# Substitutions in a minibinder against a YkgJ family cysteine cluster protein

The target, a YkgJ family cysteine cluster protein from Phycisphaerales, or possibly one domain of it: MTSDADLCRVWLEALRDERLVAELGSIYADIESQVLDREPVCTASGRCCHFERFGHRLYVTGLEAAYALDRRPKSRSAECAQIQNASDAGTCPFQVGRLCGIHPVRPAGCRVFFCDDSAALWVNALAEVACDRIKAVHDRFEIEYRYMEWRAMLGMFAQTGVATEPKLPVVFEPADPFVPLSVRREGPSSGG

The starting design, a 64-residue minibinder: QPFFMFNEAYLRRFKKEMPERERKEILKLMKEAESADSETQYKLRKKIRRILRAFLERRERRNQ

The site has two main parts. Target residues Gly55 to Tyr59 and the Val112 to Cys115 loop offer backbone groups and nonpolar surface to the binder's first helix. A largely helical stretch of the target, carrying Asp117, Asn124, Glu128 and Asp132, offers polar and acidic partners, mostly to the binder's third helix.

All structures here are computed, as is every judgment that a substitution strengthens, weakens or maintains binding; nothing is measured. Each variant is compared with the working design, the best so far.

## Pro2 to Arg, Arg53 to Tyr

With arginine in place of Pro2 and tyrosine in place of Arg53, predicted binding is weaker. Pro2, in the binder's opening loop, only grazes target Tyr59, while Arg53 in the third helix forms a salt bridge with target Glu128. Losing that charge pair may matter, but the variant cannot be placed reliably on the target. The starting design stays.

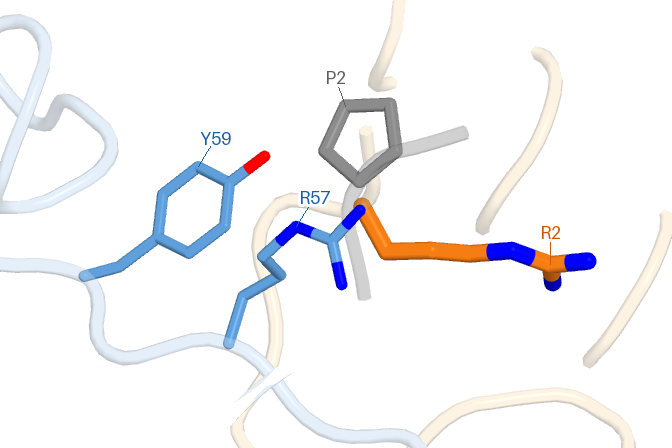
Arginine in place of Pro2, overlaid on the earlier pose near target Arg57 and Tyr59, with the old side chain gray, the new orange and target residues blue. Dashes in these pictures mark polar contacts in a single prediction; the text goes by what most predictions agree on, which may be fewer bonds.

## Phe3 to Ala

Alanine in place of Phe3 leaves predicted binding about the same. The loop phenylalanine has no stable partner, which suggests its ring is dispensable. Alanine's backbone hydrogen-bonds to target Tyr59, while binder Met5 loses contact with target Phe113. The substitution is not kept.

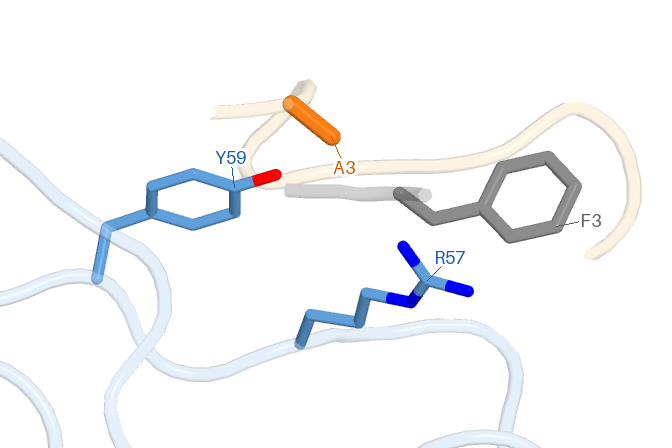
Alanine in place of Phe3 near target Arg57 and Tyr59, with the old binder overlaid on the new pose.

## Glu8 to Gln, Tyr10 to Val

Glutamine in place of Glu8 and valine in place of Tyr10 are expected to help. Both sit in the first helix. Glu8 only brushes target Gly55, whereas neutral Gln8 rests against target His56 and hydrogen-bonds to the Arg57 backbone. Val10 trades tyrosine's contacts with target Ala120 and Asn124 for nonpolar contact with Phe114, which binder Arg13 now also reaches. Either substitution could be responsible, and both enter the working design.

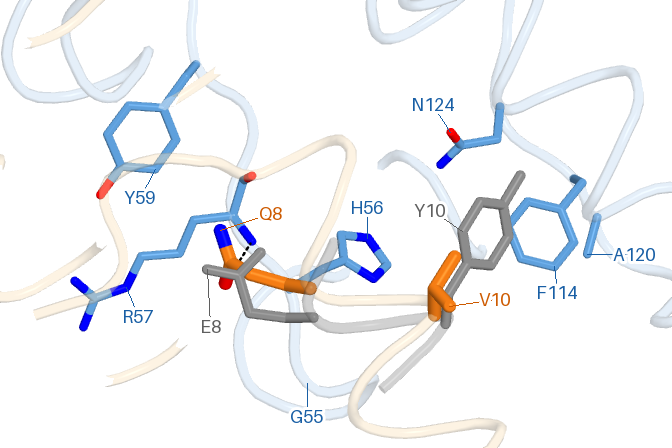
Glutamine in place of Glu8 and valine in place of Tyr10, with target His56, Arg57, Phe114, Ala120 and Asn124.

## Val10 to Gln, Arg53 to Gln

Glutamine in place of both Val10 and Arg53 gives a predicted loss. Gln10 leaves target Phe114 and hardly reaches Asp117. Gln53 exchanges the salt bridge to target Glu128 for a hydrogen bond to Asn124. The binder also shifts, and its Gln8 loses both contacts, so the cost may be spread across the interface. Neither substitution is kept.

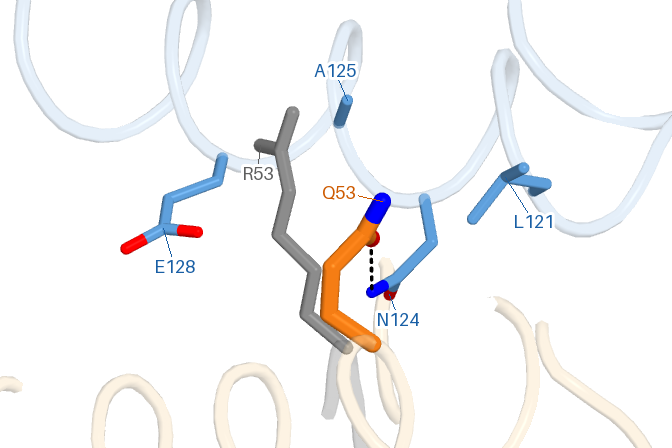
Glutamine in place of Arg53, with target Leu121, Asn124, Ala125 and Glu128.

## Pro2 to His, Phe3 to Leu

With histidine in place of Pro2 and leucine in place of Phe3, the design is less likely to bind, by the model. Both original residues are marginal to the interface, as is Leu3, while His2 gains a hydrogen bond to target Arg57. The contacts do not explain the loss, and the variant is dropped.

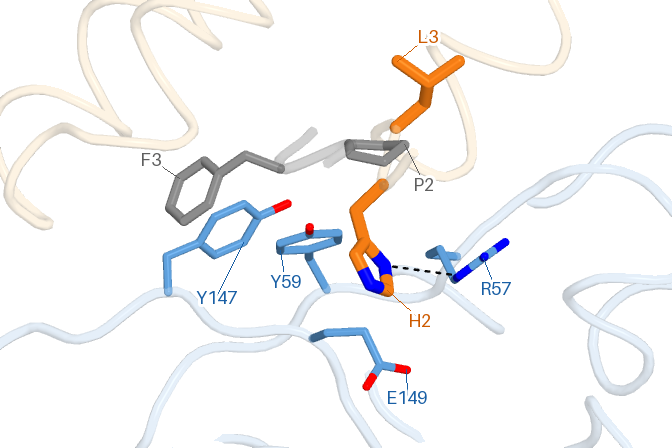
Histidine in place of Pro2 and leucine in place of Phe3, near target Arg57, Tyr59 and Tyr147.

## Gln8 to Ser, Arg49 to Asn

Serine in place of Gln8 and asparagine in place of Arg49 are expected to hurt. Serine still meets target His56, but bonds to the backbone of Gly55 instead of Arg57. In the third helix, Asn49 hydrogen-bonds to target Asn124 and Glu128 but gives up arginine's salt bridge to Asp132. The new bonds may not repay the old ones. The working design stands.

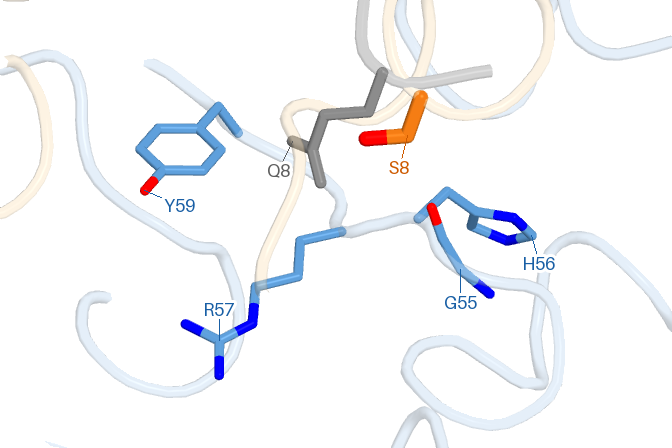
Serine in place of Gln8, with target Gly55, His56 and Arg57.

## Pro2 to Val, Ser38 to Val

Valine in place of both Pro2 and Ser38 makes predicted binding much weaker. Val2 remains peripheral. In the third helix, Val38 lies against target Tyr145 and Arg146 but lacks serine's hydrogen bond to the Tyr145 backbone. Binder Met5 also loses its hold on target His56, Arg57 and Leu58, a plausible part of the cost. Both valines are discarded.

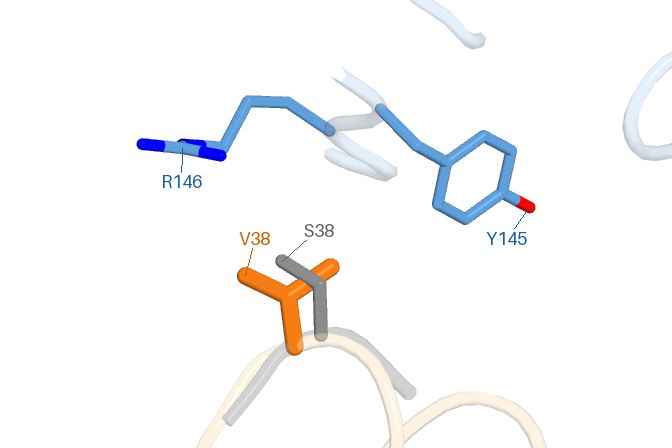
Valine in place of Ser38, beside target Tyr145 and Arg146.

## Phe14 to Val, Ser38 to Lys

Valine in place of Phe14 and lysine in place of Ser38 bring a large predicted loss. Phe14, in the first helix, covers target Asp117 and Ala120, and Ser38 bonds to the target's Tyr145 backbone. Valine may be too short and lysine too bulky for these roles, though the model finds no dependable arrangement in which to check. Neither is kept.

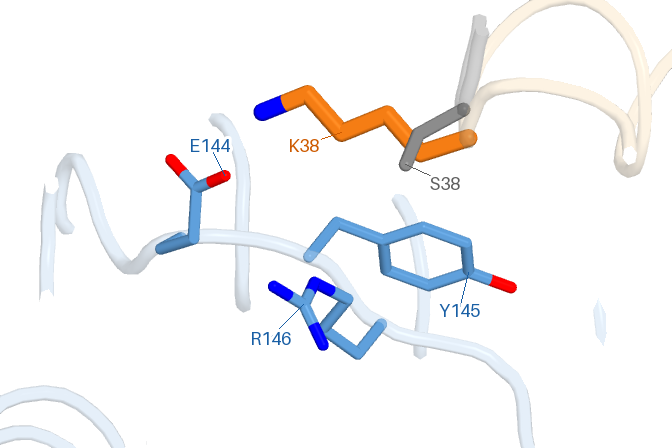
Lysine in place of Ser38, with target Glu144, Tyr145 and Arg146.

## Phe4 to Ser

With serine in place of Phe4, the modelled interaction is essentially unchanged. Here the loop phenylalanine only skims target Tyr59. Serine's backbone gains a hydrogen bond to target Tyr147, perhaps offsetting the contacts that binder Arg13 and Phe14 lose with target Phe114 and Ala120, respectively. Phe4 stays.

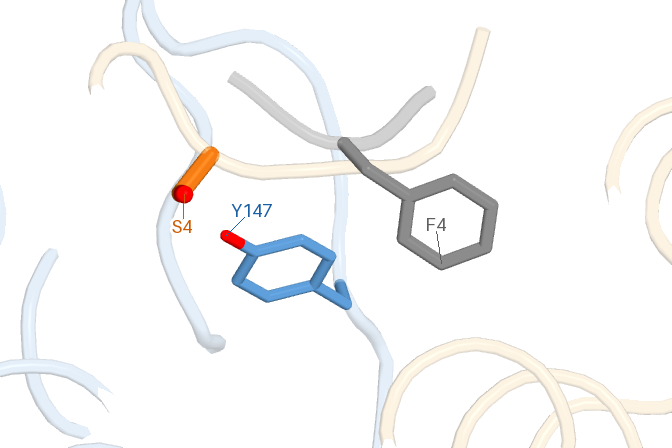
Serine in place of Phe4, beside target Tyr147.

## Met5 to Ile, Arg12 to Asn

Isoleucine in place of Met5 and asparagine in place of Arg12, both in the first helix, are expected to hurt badly. Asn12 preserves arginine's contacts with target Gly55. Met5, however, nestles against target His56, Arg57 and Leu58, while Ile5 scarcely reaches the surface, and binder Gln8 loses its hydrogen bond. A branched side chain probably fits poorly where flexible methionine lies. The variant is dropped.

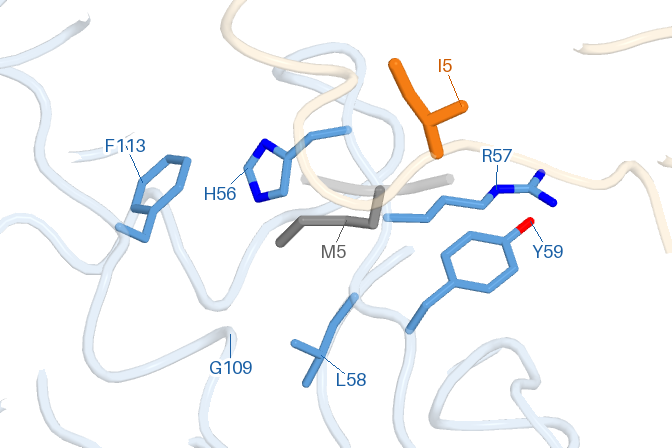
Isoleucine in place of Met5, with target His56, Arg57, Leu58 and Tyr59.

## Phe14 to Pro, Tyr42 to Phe

Proline in place of Phe14 and phenylalanine in place of Tyr42 make the design far less likely to bind, by the model. Proline tends to disrupt helices. Tyr42, in the third helix, hydrogen-bonds to target Asp132, and phenylalanine lacks the hydroxyl for that. Both explanations are tentative, since the variant's placement is uncertain. The working design is unchanged.

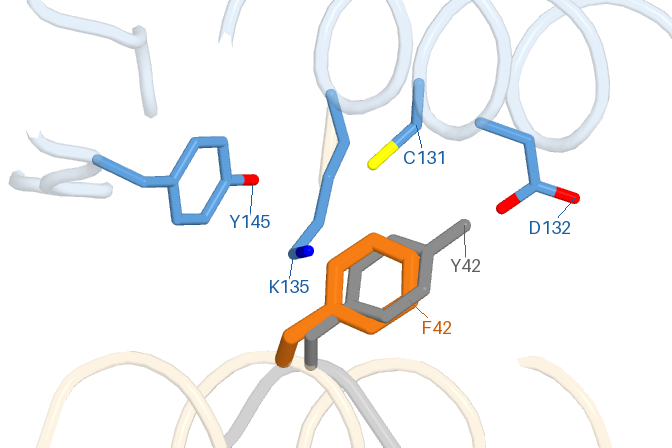
Phenylalanine in place of Tyr42, near target Asp132 and Lys135.

## Pro2 to His, Arg12 to His

With histidine in place of both Pro2 and Arg12, predicted binding falls sharply. Pro2 has little contact to lose, but Arg12 hydrogen-bonds to the backbone of target Gly55, which a rigid ring may struggle to do. No trustworthy complex emerges to settle the cause, and neither histidine is kept.

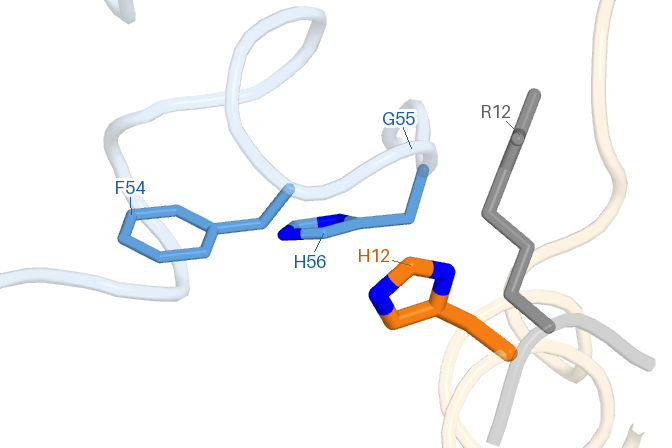
Histidine in place of Arg12, with target Phe54, Gly55 and His56.

## Pro2 to Tyr, Met5 to Leu

The modelled interaction gets much weaker with tyrosine in place of Pro2 and leucine in place of Met5. Tyr2 finds target Arg146, but Leu5 meets target Tyr59 instead of His56, Arg57 and Leu58, and binder Gln8 loses both contacts. The resemblance to the isoleucine variant suggests that methionine's shape matters beyond its hydrophobicity. Pro2 and Met5 stay.

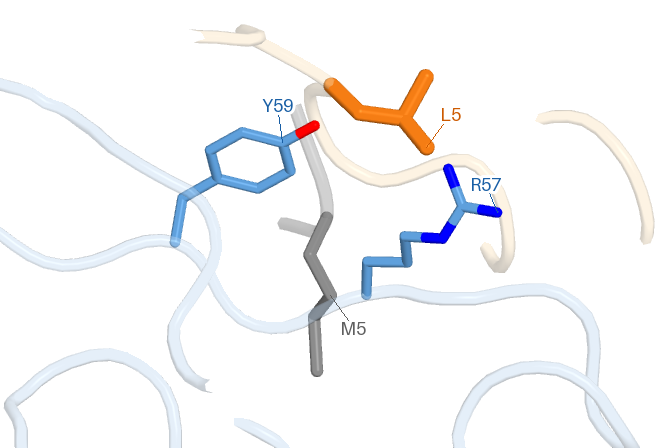
Leucine in place of Met5 near target Arg57 and Tyr59, with the old binder overlaid on the new pose.

## Asn7 to His, Arg53 to Met

Histidine in place of Asn7 and methionine in place of Arg53 give a large predicted loss. Binder position 7, in the first helix, only brushes target Asn124 either way. Met53 lies along target Leu121, Asn124 and Ala125 but cannot pair with Glu128. The missing charge is a likely cause, even though binder Arg49 takes up a salt bridge there. The variant is set aside.

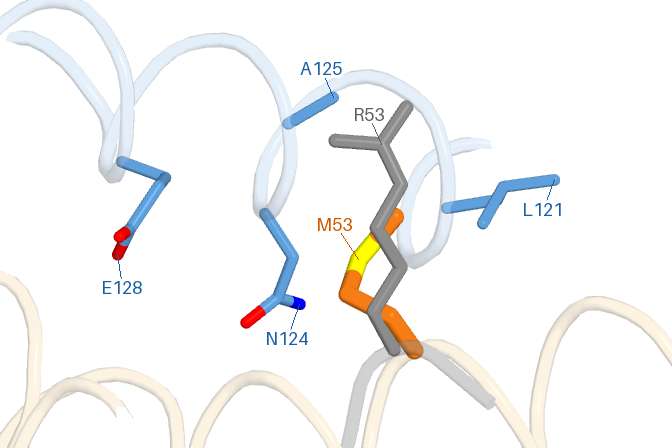
Methionine in place of Arg53, with target Leu121, Asn124, Ala125 and Glu128.

## Ala9 to Tyr, Val10 to Gln

With tyrosine in place of Ala9 and glutamine in place of Val10, predicted binding is much stronger. Both first-helix positions give up contact with target Phe114. Tyr9 only grazes target Asp117, but Gln10 hydrogen-bonds to target Asn124 and the Ala120 backbone, a role that suits its amide. Binder Phe6 and Arg50 gain contacts with target Phe113 and Glu128, respectively.

Gln10 lacks these bonds in the earlier variant with Gln53, so its value may depend on context, and its share cannot be separated from that of Tyr9. Both join the working design.

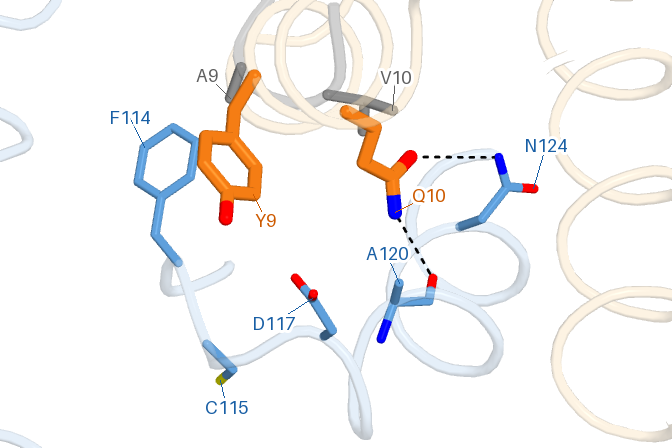
Tyrosine in place of Ala9 and glutamine in place of Val10, with target Phe114, Asp117, Ala120 and Asn124.

## Arg53 to Gln

Glutamine in place of Arg53, now alone, is expected to hurt greatly. Arginine stretches along target Leu121, Asn124 and Ala125 and pairs with Glu128, whereas glutamine offers just a hydrogen bond to Asn124. Binder Arg49 again picks up target Glu128 without rescuing the variant. Alongside the methionine result, this suggests a need for both reach and positive charge. Arg53 stays.

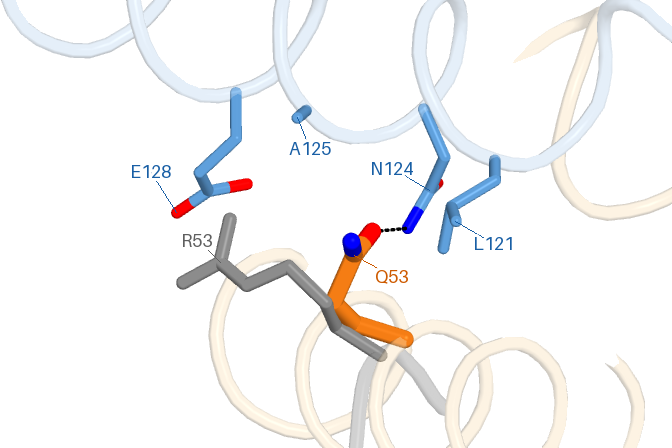
Glutamine in place of Arg53, beside target Leu121, Asn124, Ala125 and Glu128.

## Phe6 to Leu

Leucine in place of Phe6 makes the design more likely to bind, by the model. This first-helix position keeps target Phe113 and Val123 as neighbours and exchanges Phe114 for Val112. Binder Tyr9 now settles against target Phe113 and Cys115, so the smaller leucine may fit the nonpolar patch while leaving room for that ring. The substitution is kept.

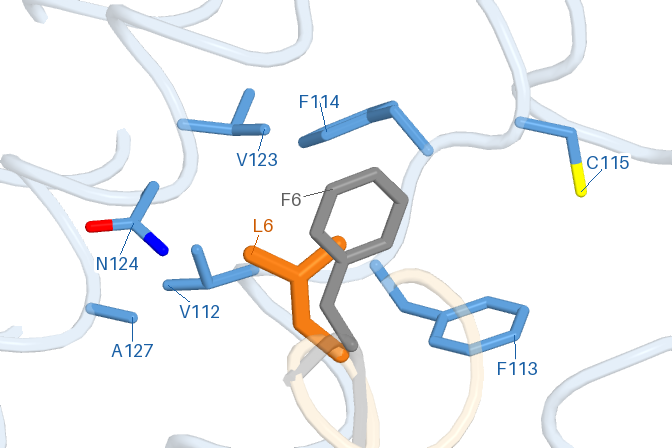
Leucine in place of Phe6, with target Val112, Phe113, Phe114, Cys115 and Val123.

## The resulting design

The best design overall: QPFFMLNQYQLRRFKKEMPERERKEILKLMKEAESADSETQYKLRKKIRRILRAFLERRERRNQ

It carries leucine in place of Phe6, glutamine in place of Glu8, tyrosine in place of Ala9 and glutamine in place of Tyr10. Predicted binding is much stronger than at the start, and the interface is modelled with confidence.

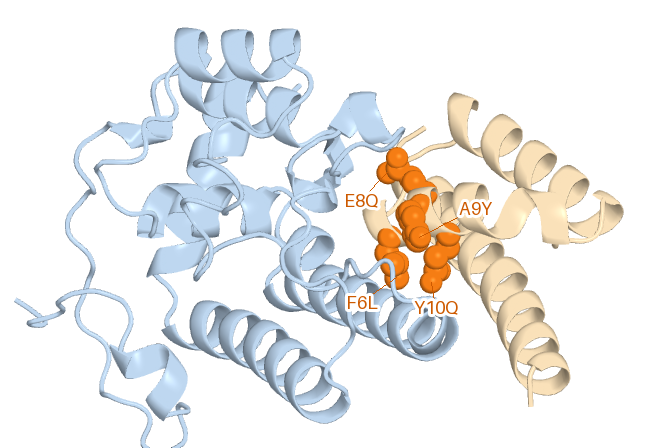
The final complex, with the target pale blue, the binder pale orange and side chains that differ from the start as orange spheres.

## What this target wants from a binder

In the binder's first helix, the predictions favor flexible methionine at 5 against target His56 to Leu58, with leucine at 6 and tyrosine at 9 around target Phe113. Glutamines at 8 and 10 supply hydrogen bonds to the target backbone. Binder Arg12 and Phe14 appear worth keeping, although that evidence, like much of the rest, comes from paired substitutions.

In the third helix, they favor long, positive side chains facing target Glu128 and Asp132, most clearly binder Arg53, and more tentatively support keeping Ser38, Tyr42 and Arg49. The opening loop tolerates smaller residues at 3 and 4 in earlier designs, though binder Phe4 is well packed in the final one.

The predictions argue against branched side chains at binder position 5, neutral ones at 53, proline within the first helix, and extra loop contacts that come at the expense of Met5 and Gln8.